The target is a nucleotidyltransferase domain-containing protein from the Terrabacteria group.

Target sequence: MISLIDAKTLNADEIAWLQEVYRTILRHIPHARLILYGSTARGSRTPESDYDLIVLTPQPLPPALRDMVRAEIYDIELTHNLVLSILFLDVAEWERLRCWQHPFWHNVSREGIVIE

Starting nanobody, numbered sequentially along the chain: QVQLQESGGGLVQAGGSLRLSCAASERIFSTYYMGWFRQAPGREREFLAQIDWSGGKTYYAESVKDRTTISRDNAKNTVYLEMNNLNADDTGIYFCAALRLNRRGNSRLLDYWGQGTQVTVSS

In silico complex, binder last:
Amino acid sequence: MISLIDAKTLNADEIAWLQEVYRTILRHIPHARLILYGSTARGSRTPESDYDLIVLTPQPLPPALRDMVRAEIYDIELTHNLVLSILFLDVAEWERLRCWQHPFWHNVSREGIVIE
Amino acid sequence: QVQLQESGGGLVQAGGSLRLSCAASERIFSTYYMGWFRQAPGREREFLAQIDWSGGKTYYAESVKDRTTISRDNAKNTVYLEMNNLNADDTGIYFCAALRLNRRGNSRLLDYWGQGTQVTVSS
């Protein structure tokens, strides 16, 4: 994974609303991380592509809190005319994917952009 | 819910081969990965091999890939592990496991584990 500052596949508008999404997450989930992956992170995005995001939480996320965070992110989607595909994982789930050497873990580890 | 049962463990002579089977209690869906792990006494559980159930693509831990084969028989709902040229370091409990990552709807990471089968390598 690489940091947002080192990413060359993102324009200024994308960086700005990604940071807005991350700030929204942090208001509710201290120490959460946000990771962009998929075609946008690779630079092979089409106009109809979703932006694929992982919200990585330090602890399992209660469903009510997840739903509230997703609703606030939806407001950002409407404002910027975006389609976000969001996967919530906790650190333990991420570690299980690593232990399995799961292809999803490999792909995100190789191409992911950490939003900070 | 998937239940997994390993068989084929036991005592094996050094230089010999390990052939394990893992039967699943119900049909394995296309989104599953099946895998084999082992745990030696006093050590953490170690990944050995995985297979994508539908596509059959395999991945092996570097330490064992030259002598290990994972395979499946979709009709028998069964996953197999073969490991050759065994030595004492291969002694341990071998676990079959299944993993599903559903990225749609209510996304969930689900894993299921067999009880394990003991393999003991004698000199």

All structures and binding effects described here are predicted by computation, not measured in a laboratory.

## Mutant 1: A98I

How does A98I, in CDR3, affect predicted binding strength? It decreases sharply. Ala98 only grazes the target's Trp100, and with isoleucine no reliable binding pose emerges. The branched side chain may be too large for this spot at the base of the loop.

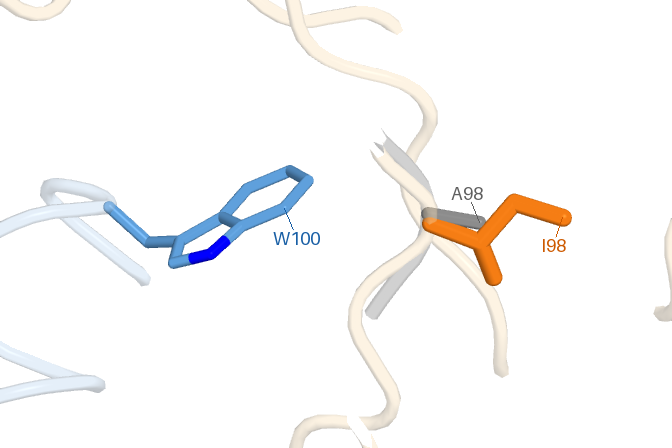
A98I overlaid on the earlier pose near target Trp100, with the old side chain gray, the new one orange and target residues blue. Throughout, dashed lines are the polar contacts of just the one model drawn; the text counts only contacts that most of the models share.

## Mutant 2: L99M

What does L99M, in CDR3, do to predicted affinity? Nothing meaningful; it holds steady. Leu99 rests against the target's Trp100 and His102, and methionine keeps both contacts while adding Arg96. A flexible hydrophobic side chain of similar size seems an adequate substitute, but without a gain, leucine stays.

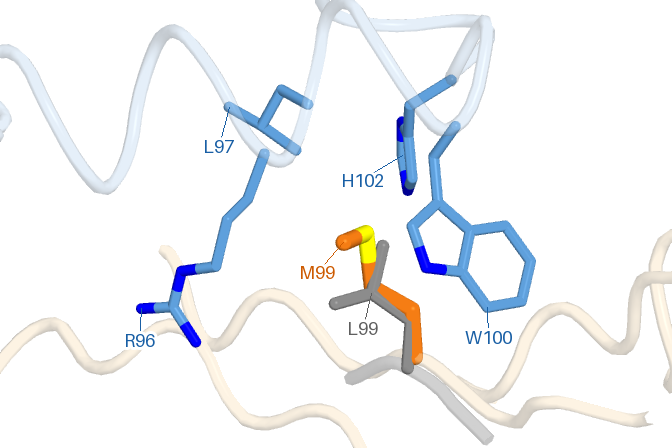
L99M with target Arg96, Leu97, Trp100 and His102.

## Mutant 3: S107G and L109V

Is the CDR3 mutant carrying S107G and L109V predicted to outperform the running best? Yes, and it becomes the new running best.

Ser107 has no stable contact, whereas glycine brushes the target's Leu87, Phe88, Leu89 and Glu93. Val109 retains leucine's packing against the target's helical Glu93, Arg96 and Leu97, and adds hydrogen bonds from its backbone to Glu93 and Arg96. Smaller side chains may let the loop settle closer, though neither substitution can be credited alone.

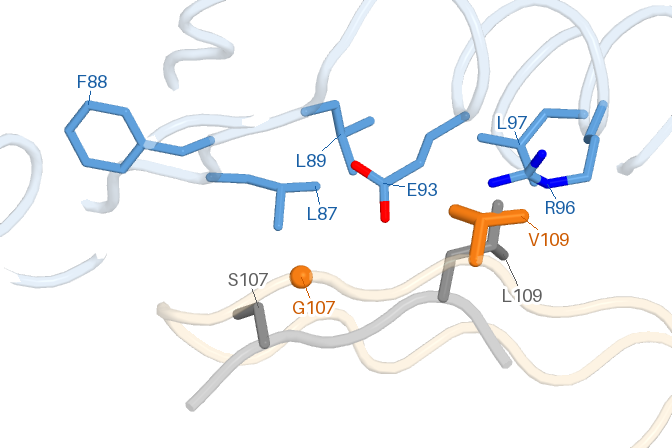
S107G and L109V with target Leu87, Phe88, Leu89, Glu93, Arg96 and Leu97.

## Mutant 4: R104W and D111G

Is predicted binding preserved, improved or reduced following R104W and D111G in CDR3? Reduced.

Neither residue at 104 holds a steady contact. Asp111, which formed a salt bridge with target Arg96 in the starting design, now only skims Arg96 and Trp100; glycine skims just Trp100. Elsewhere, the binder's Gln50 loses its hydrogen bonds to the backbone of target Trp100 and Gln101, and Phe47 leaves Trp100. New contacts with the target's Pro103 and Tyr37 apparently do not compensate.

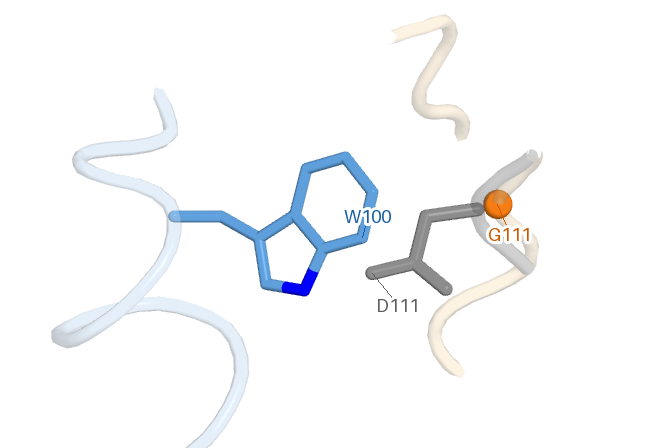
D111G near target Trp100, with the old binder overlaid on the new pose.

## Mutant 5: L99K

What impact does L99K have on computed binding strength? It drops steeply. Leucine's packing against target Trp100 and His102 gives way to a complex with no dependable pose. Since the similarly long methionine is tolerated, the likely problem is lysine's charge, which is costly to bury against aromatic rings.

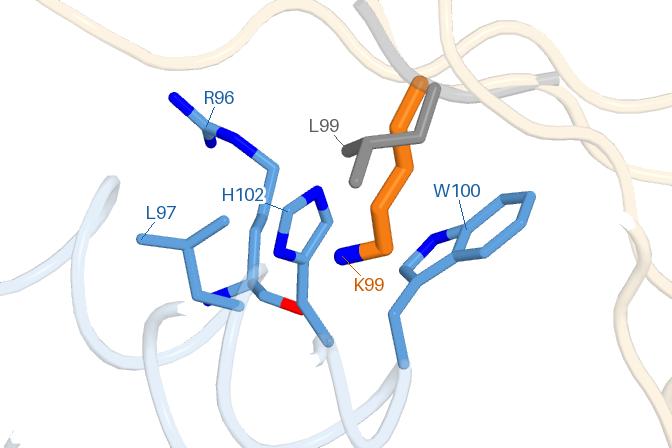
L99K overlaid on the earlier pose, with target Arg96, Leu97, Trp100 and His102.

## Mutant 6: L101H and G105D

What do the CDR3 substitutions L101H and G105D do to expected affinity? They lower it.

Leu101 packs against target Phe104, while histidine lies against Leu97 and His102 instead. Gly105's faint touch on target Ile86 disappears with aspartate. The binder's Asn106 also loses a hydrogen bond to Arg66, although Arg108 gains a salt bridge to Asp90 and Asp111 engages Trp100. Giving up the hydrophobic contact with Phe104 may matter, but either substitution could be responsible.

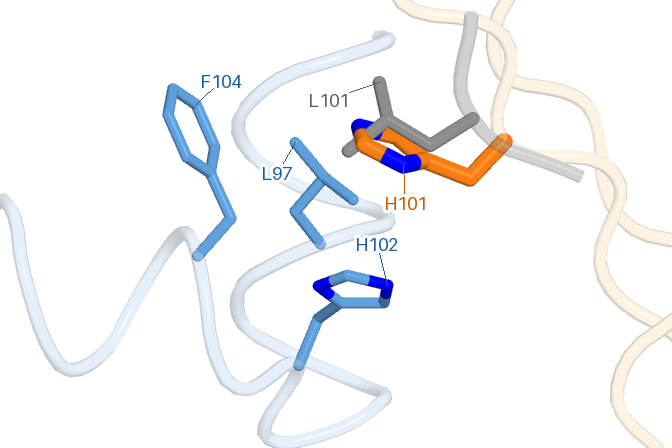
L101H with target Leu97, His102 and Phe104.

## Mutant 7: M34W

Does M34W, in CDR1, beat the running best in predicted binding? No, it falls far short.

Both side chains make only marginal contact with target Trp100. The losses are elsewhere: binder Tyr33 leaves Pro103, Arg103 leaves Phe104, and Gln50 loses its hydrogen bond to the Gln101 backbone. This methionine usually points into a nanobody's core, so tryptophan may distort the binding surface from beneath.

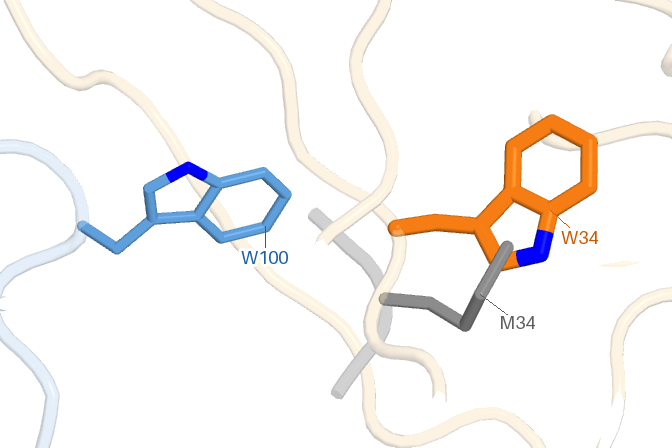
M34W with target Trp100.

## Mutant 8: D111E

Does D111E preserve, improve or reduce modelled binding? It improves it, and the mutant becomes the running best.

Aspartate hardly reaches the target's Arg96 and Trp100. Glutamate packs against Arg96, forms a salt bridge with it and makes a hydrogen bond to Trp100. One extra methylene appears to bring the carboxylate within range, outweighing the loss of binder Val109's backbone hydrogen bond to Arg96.

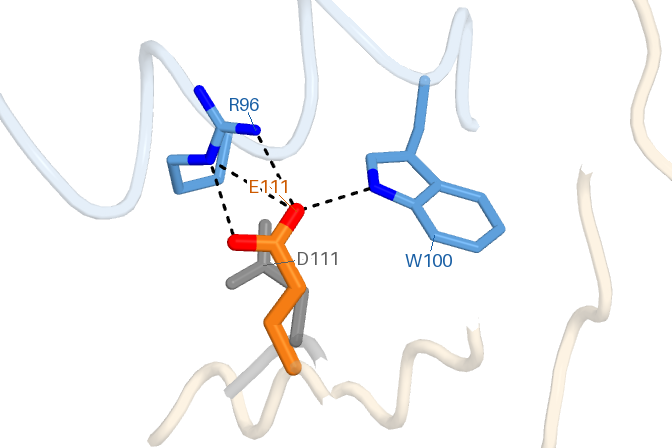
D111E with target Arg96 and Trp100.

## Mutant 9: Y59S and A98Y

How do Y59S in CDR2 and A98Y in CDR3 affect predicted binding strength? It decreases greatly.

Tyr59 both packs against and hydrogen-bonds to target Gln101, whereas the short serine only brushes Gln101 and Trp100. Tyr98 adds bulk without improving on alanine's slight contact with Trp100. Binder Val109 regains its hydrogen bond to Arg96, but Asn106 stops packing against Arg66. Both the lost ring at 59 and crowding at 98 are plausible causes.

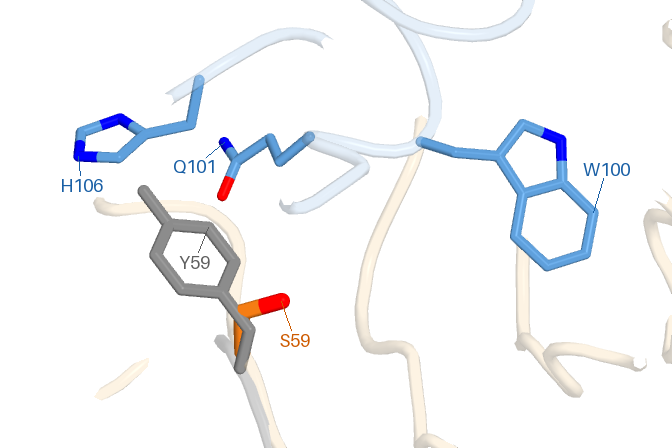
Y59S with target Trp100, Gln101 and His106.

## Mutant 10: L99A and L101G

What do L99A and L101G do to computed affinity? They lower it drastically. In the running best, Leu99 lies against target Trp100, and Leu101 against Leu97 and Phe104. Trimming both leaves no convincing pose, probably because much of CDR3's hydrophobic contact surface is removed at once.

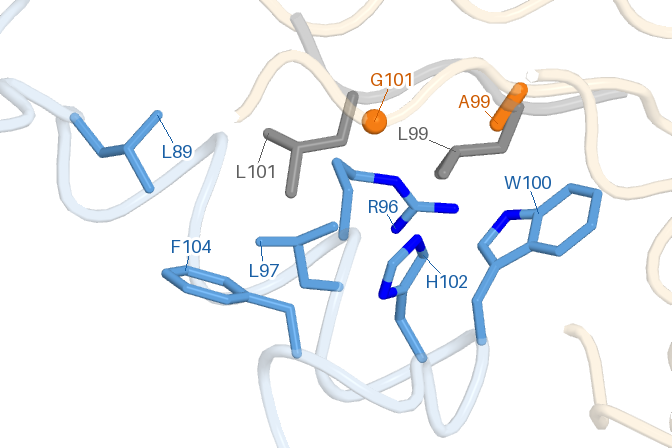
L99A and L101G overlaid on the earlier pose, with target residues including Leu97, Trp100, His102 and Phe104.

## Mutant 11: E111P

Is E111P expected to bind more strongly than the running best? No, it does far worse, and its placement on the target becomes uncertain. Proline can supply neither glutamate's salt bridge to target Arg96 nor its hydrogen bond to Trp100. Its ring may also force an unsuitable backbone shape on CDR3.

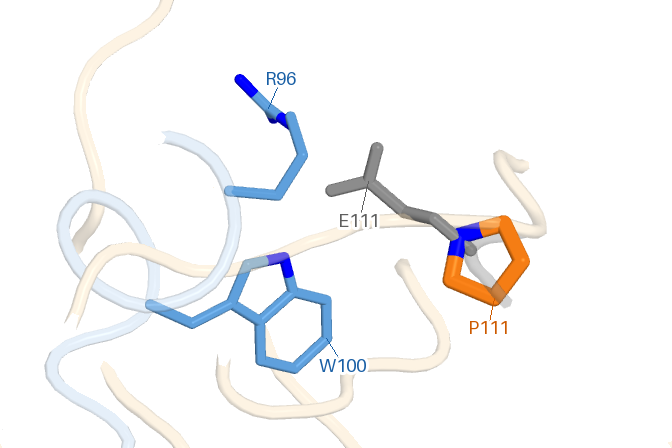
E111P overlaid on the earlier pose, with target Arg96 and Trp100.

## Mutant 12: G35T

Is predicted binding preserved, improved or reduced following G35T in CDR1? Greatly reduced. Gly35 lightly touches target Trp100, and threonine yields no reliable pose. Glycine's value may lie in the space it leaves for the target's indole ring, which even a modest side chain could obstruct.

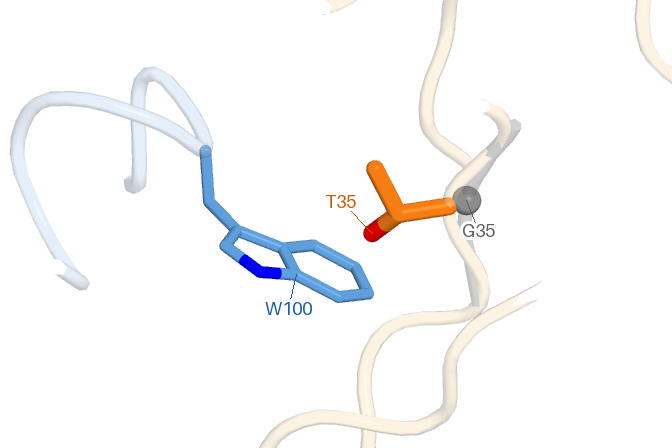
G35T overlaid on the earlier pose, with target Trp100.

## Mutant 13: Q50H

What impact does Q50H, in CDR2, have on predicted binding strength? It increases, making this mutant the running best.

Gln50 packs against target Trp100 and hydrogen-bonds to the backbone of Gln101. Histidine keeps the packing but bonds to the backbone of Trp100 itself, and binder Val109 gains packing against Arg96. A rigid ring that can also donate a hydrogen bond may fit beside the tryptophan better than flexible glutamine does.

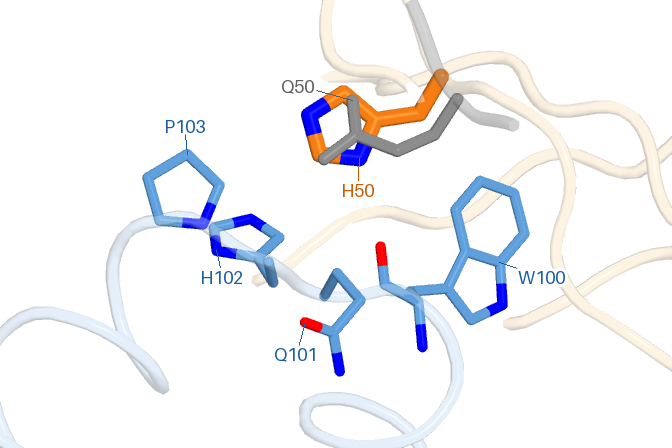
Q50H with target Trp100, Gln101, His102 and Pro103.

## Mutant 14: E111I

What does E111I do to modelled affinity? It lowers it substantially.

In the current running best, Glu111 packs against target Arg96 and hydrogen-bonds to Trp100, though the salt bridge is no longer seen. Isoleucine packs against both but cannot make that hydrogen bond, and binder Val109's restored backbone bond to Arg96 does not rescue it. The position seems to need a well-placed polar group as well as contact.

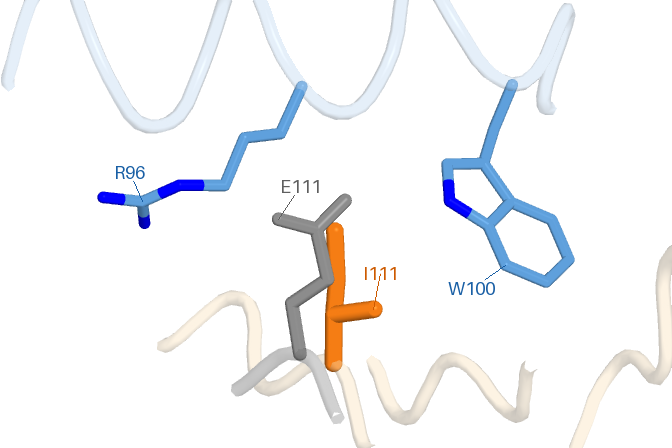
E111I with target Arg96 and Trp100.

## Mutant 15: L99F

Is L99F predicted to outperform the running best? No, it underperforms by a wide margin.

Leucine packs against target Trp100, but phenylalanine finds no stable contact and the pose shifts. Binder Tyr33 comes off Trp100, and Val109 off Leu97. Hydrophobicity alone is apparently insufficient: a broad, rigid ring may not fit where leucine and methionine do.

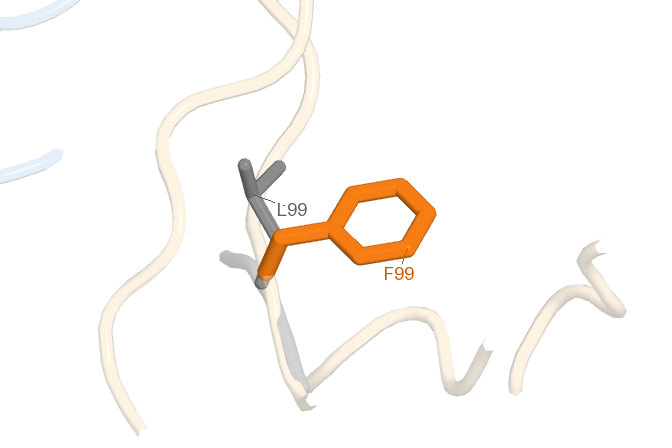
L99F with the old binder overlaid on the new pose, and no target residue close enough to be drawn.

## Mutant 16: R108F and E111M

Is computed binding preserved, improved or reduced by R108F and E111M in CDR3? Severely reduced, with no trustworthy pose. Arg108 only grazes the target's Leu89 and Glu93, while Glu111 engages Arg96 and Trp100. Methionine lacks glutamate's carboxylate, as isoleucine does, but the phenylalanine at 108 may share the blame.

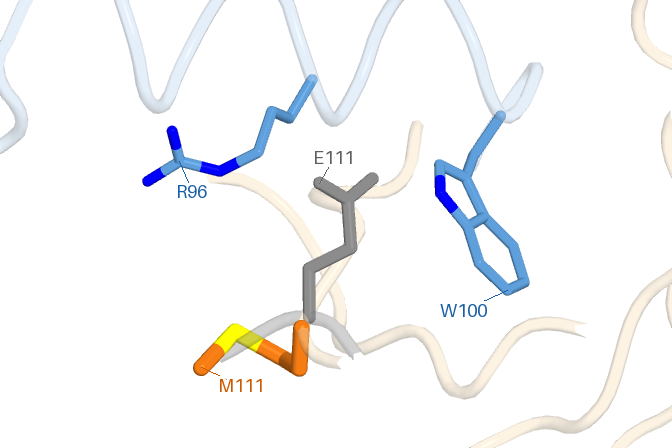
E111M overlaid on the earlier pose, with target Arg96 and Trp100.

## Mutant 17: G35R and V109I

How do G35R and V109I affect expected binding strength? It falls heavily, and the complex has no credible pose.

Arginine puts a long, charged side chain where glycine sat beside target Trp100. Isoleucine enlarges Val109, which packs against Glu93, Arg96 and Leu97 and bonds to Glu93 through its backbone. Given the result with threonine at 35, arginine is the likelier cause, but the pair leaves isoleucine's own effect unknown.

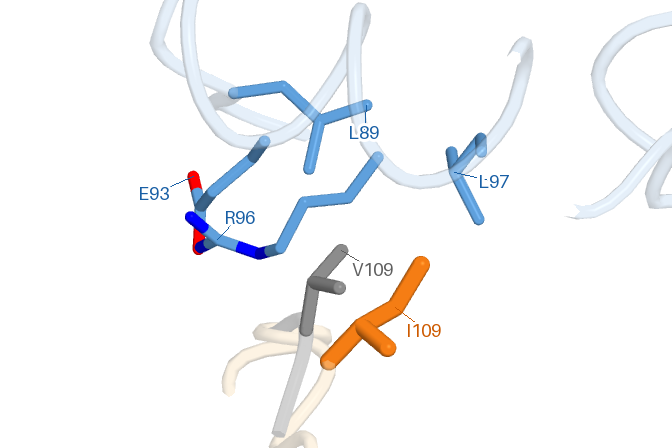
V109I overlaid on the earlier pose, with target Leu89, Glu93, Arg96 and Leu97.

## Mutant 18: R108Y

What does R108Y do to predicted affinity? It lowers it sharply, leaving no reliable pose. Arginine's slight contacts with target Leu89 and Glu93 do not explain so large a loss. Its charge may complement Glu93, or an aromatic ring here may disturb the shape of CDR3.

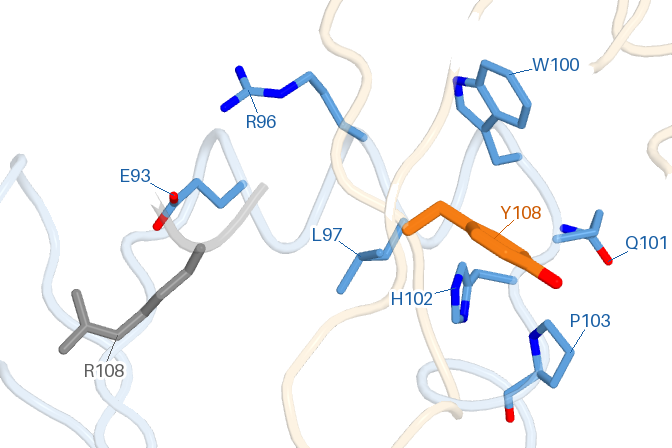
R108Y overlaid on the earlier pose, with target residues including Glu93, Arg96, Leu97 and Trp100.

## Mutant 19: G35D

Does G35D surpass the running best in modelled binding? No, it is far weaker and cannot be placed with confidence. Aspartate brings both volume and charge to the spot where glycine brushes target Trp100. Neutral, positive and negative replacements all accompany large losses, suggesting that lack of room is the common problem.

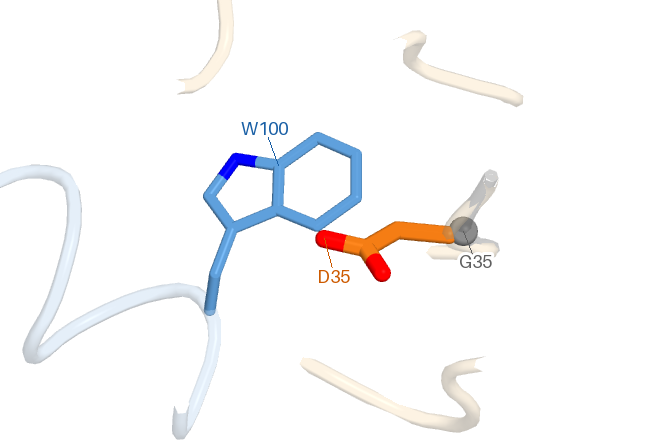
G35D overlaid on the earlier pose, with target Trp100.

## What the target wants from a binder

The best design overall is mutant 13, which carries Q50H, S107G, L109V and D111E. It is predicted to bind far better than the starting nanobody, and its interface is modelled with confidence.

Final sequence: QVQLQESGGGLVQAGGSLRLSCAASERIFSTYYMGWFRQAPGREREFLAHIDWSGGKTYYAESVKDRTTISRDNAKNTVYLEMNNLNADDTGIYFCAALRLNRRGNGRVLEYWGQGTQVTVSS

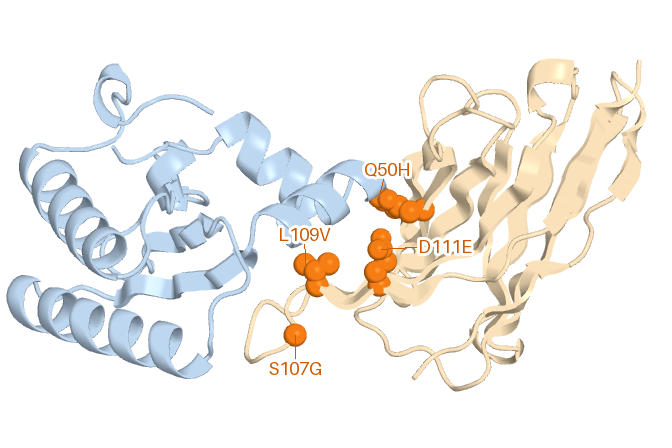
The final complex, with the target pale blue, the binder pale orange and side chains that differ from the start as orange spheres.

The predictions favor a close-fitting pocket around the target's Trp100, lined by the binder's Tyr33, Phe37, Phe47, His50, Ala97 and Leu99, with Gly35 apparently leaving room. Position 99 suits leucine or methionine. Two polar contacts secure the same tryptophan: His50 bonds to its backbone, and Glu111 bonds to it while lying against target Arg96.

Around that pocket, the models favor compact Gly107 and Val109 together, with the valine against the target helix bearing Glu93, Arg96 and Leu97. Binder Leu101 covers Leu97, His102 and Phe104, Arg103 also rests on Phe104, and Tyr59 hydrogen-bonds to Gln101 and His106. Leu101 and Tyr59 look worth keeping, although they are replaced only in double mutants.

The predictions disfavor adding a side chain at binder position 35, bulk at 34 or 98, a positive charge or aromatic ring at 99, an aromatic ring at 108, and nonpolar replacements for Glu111.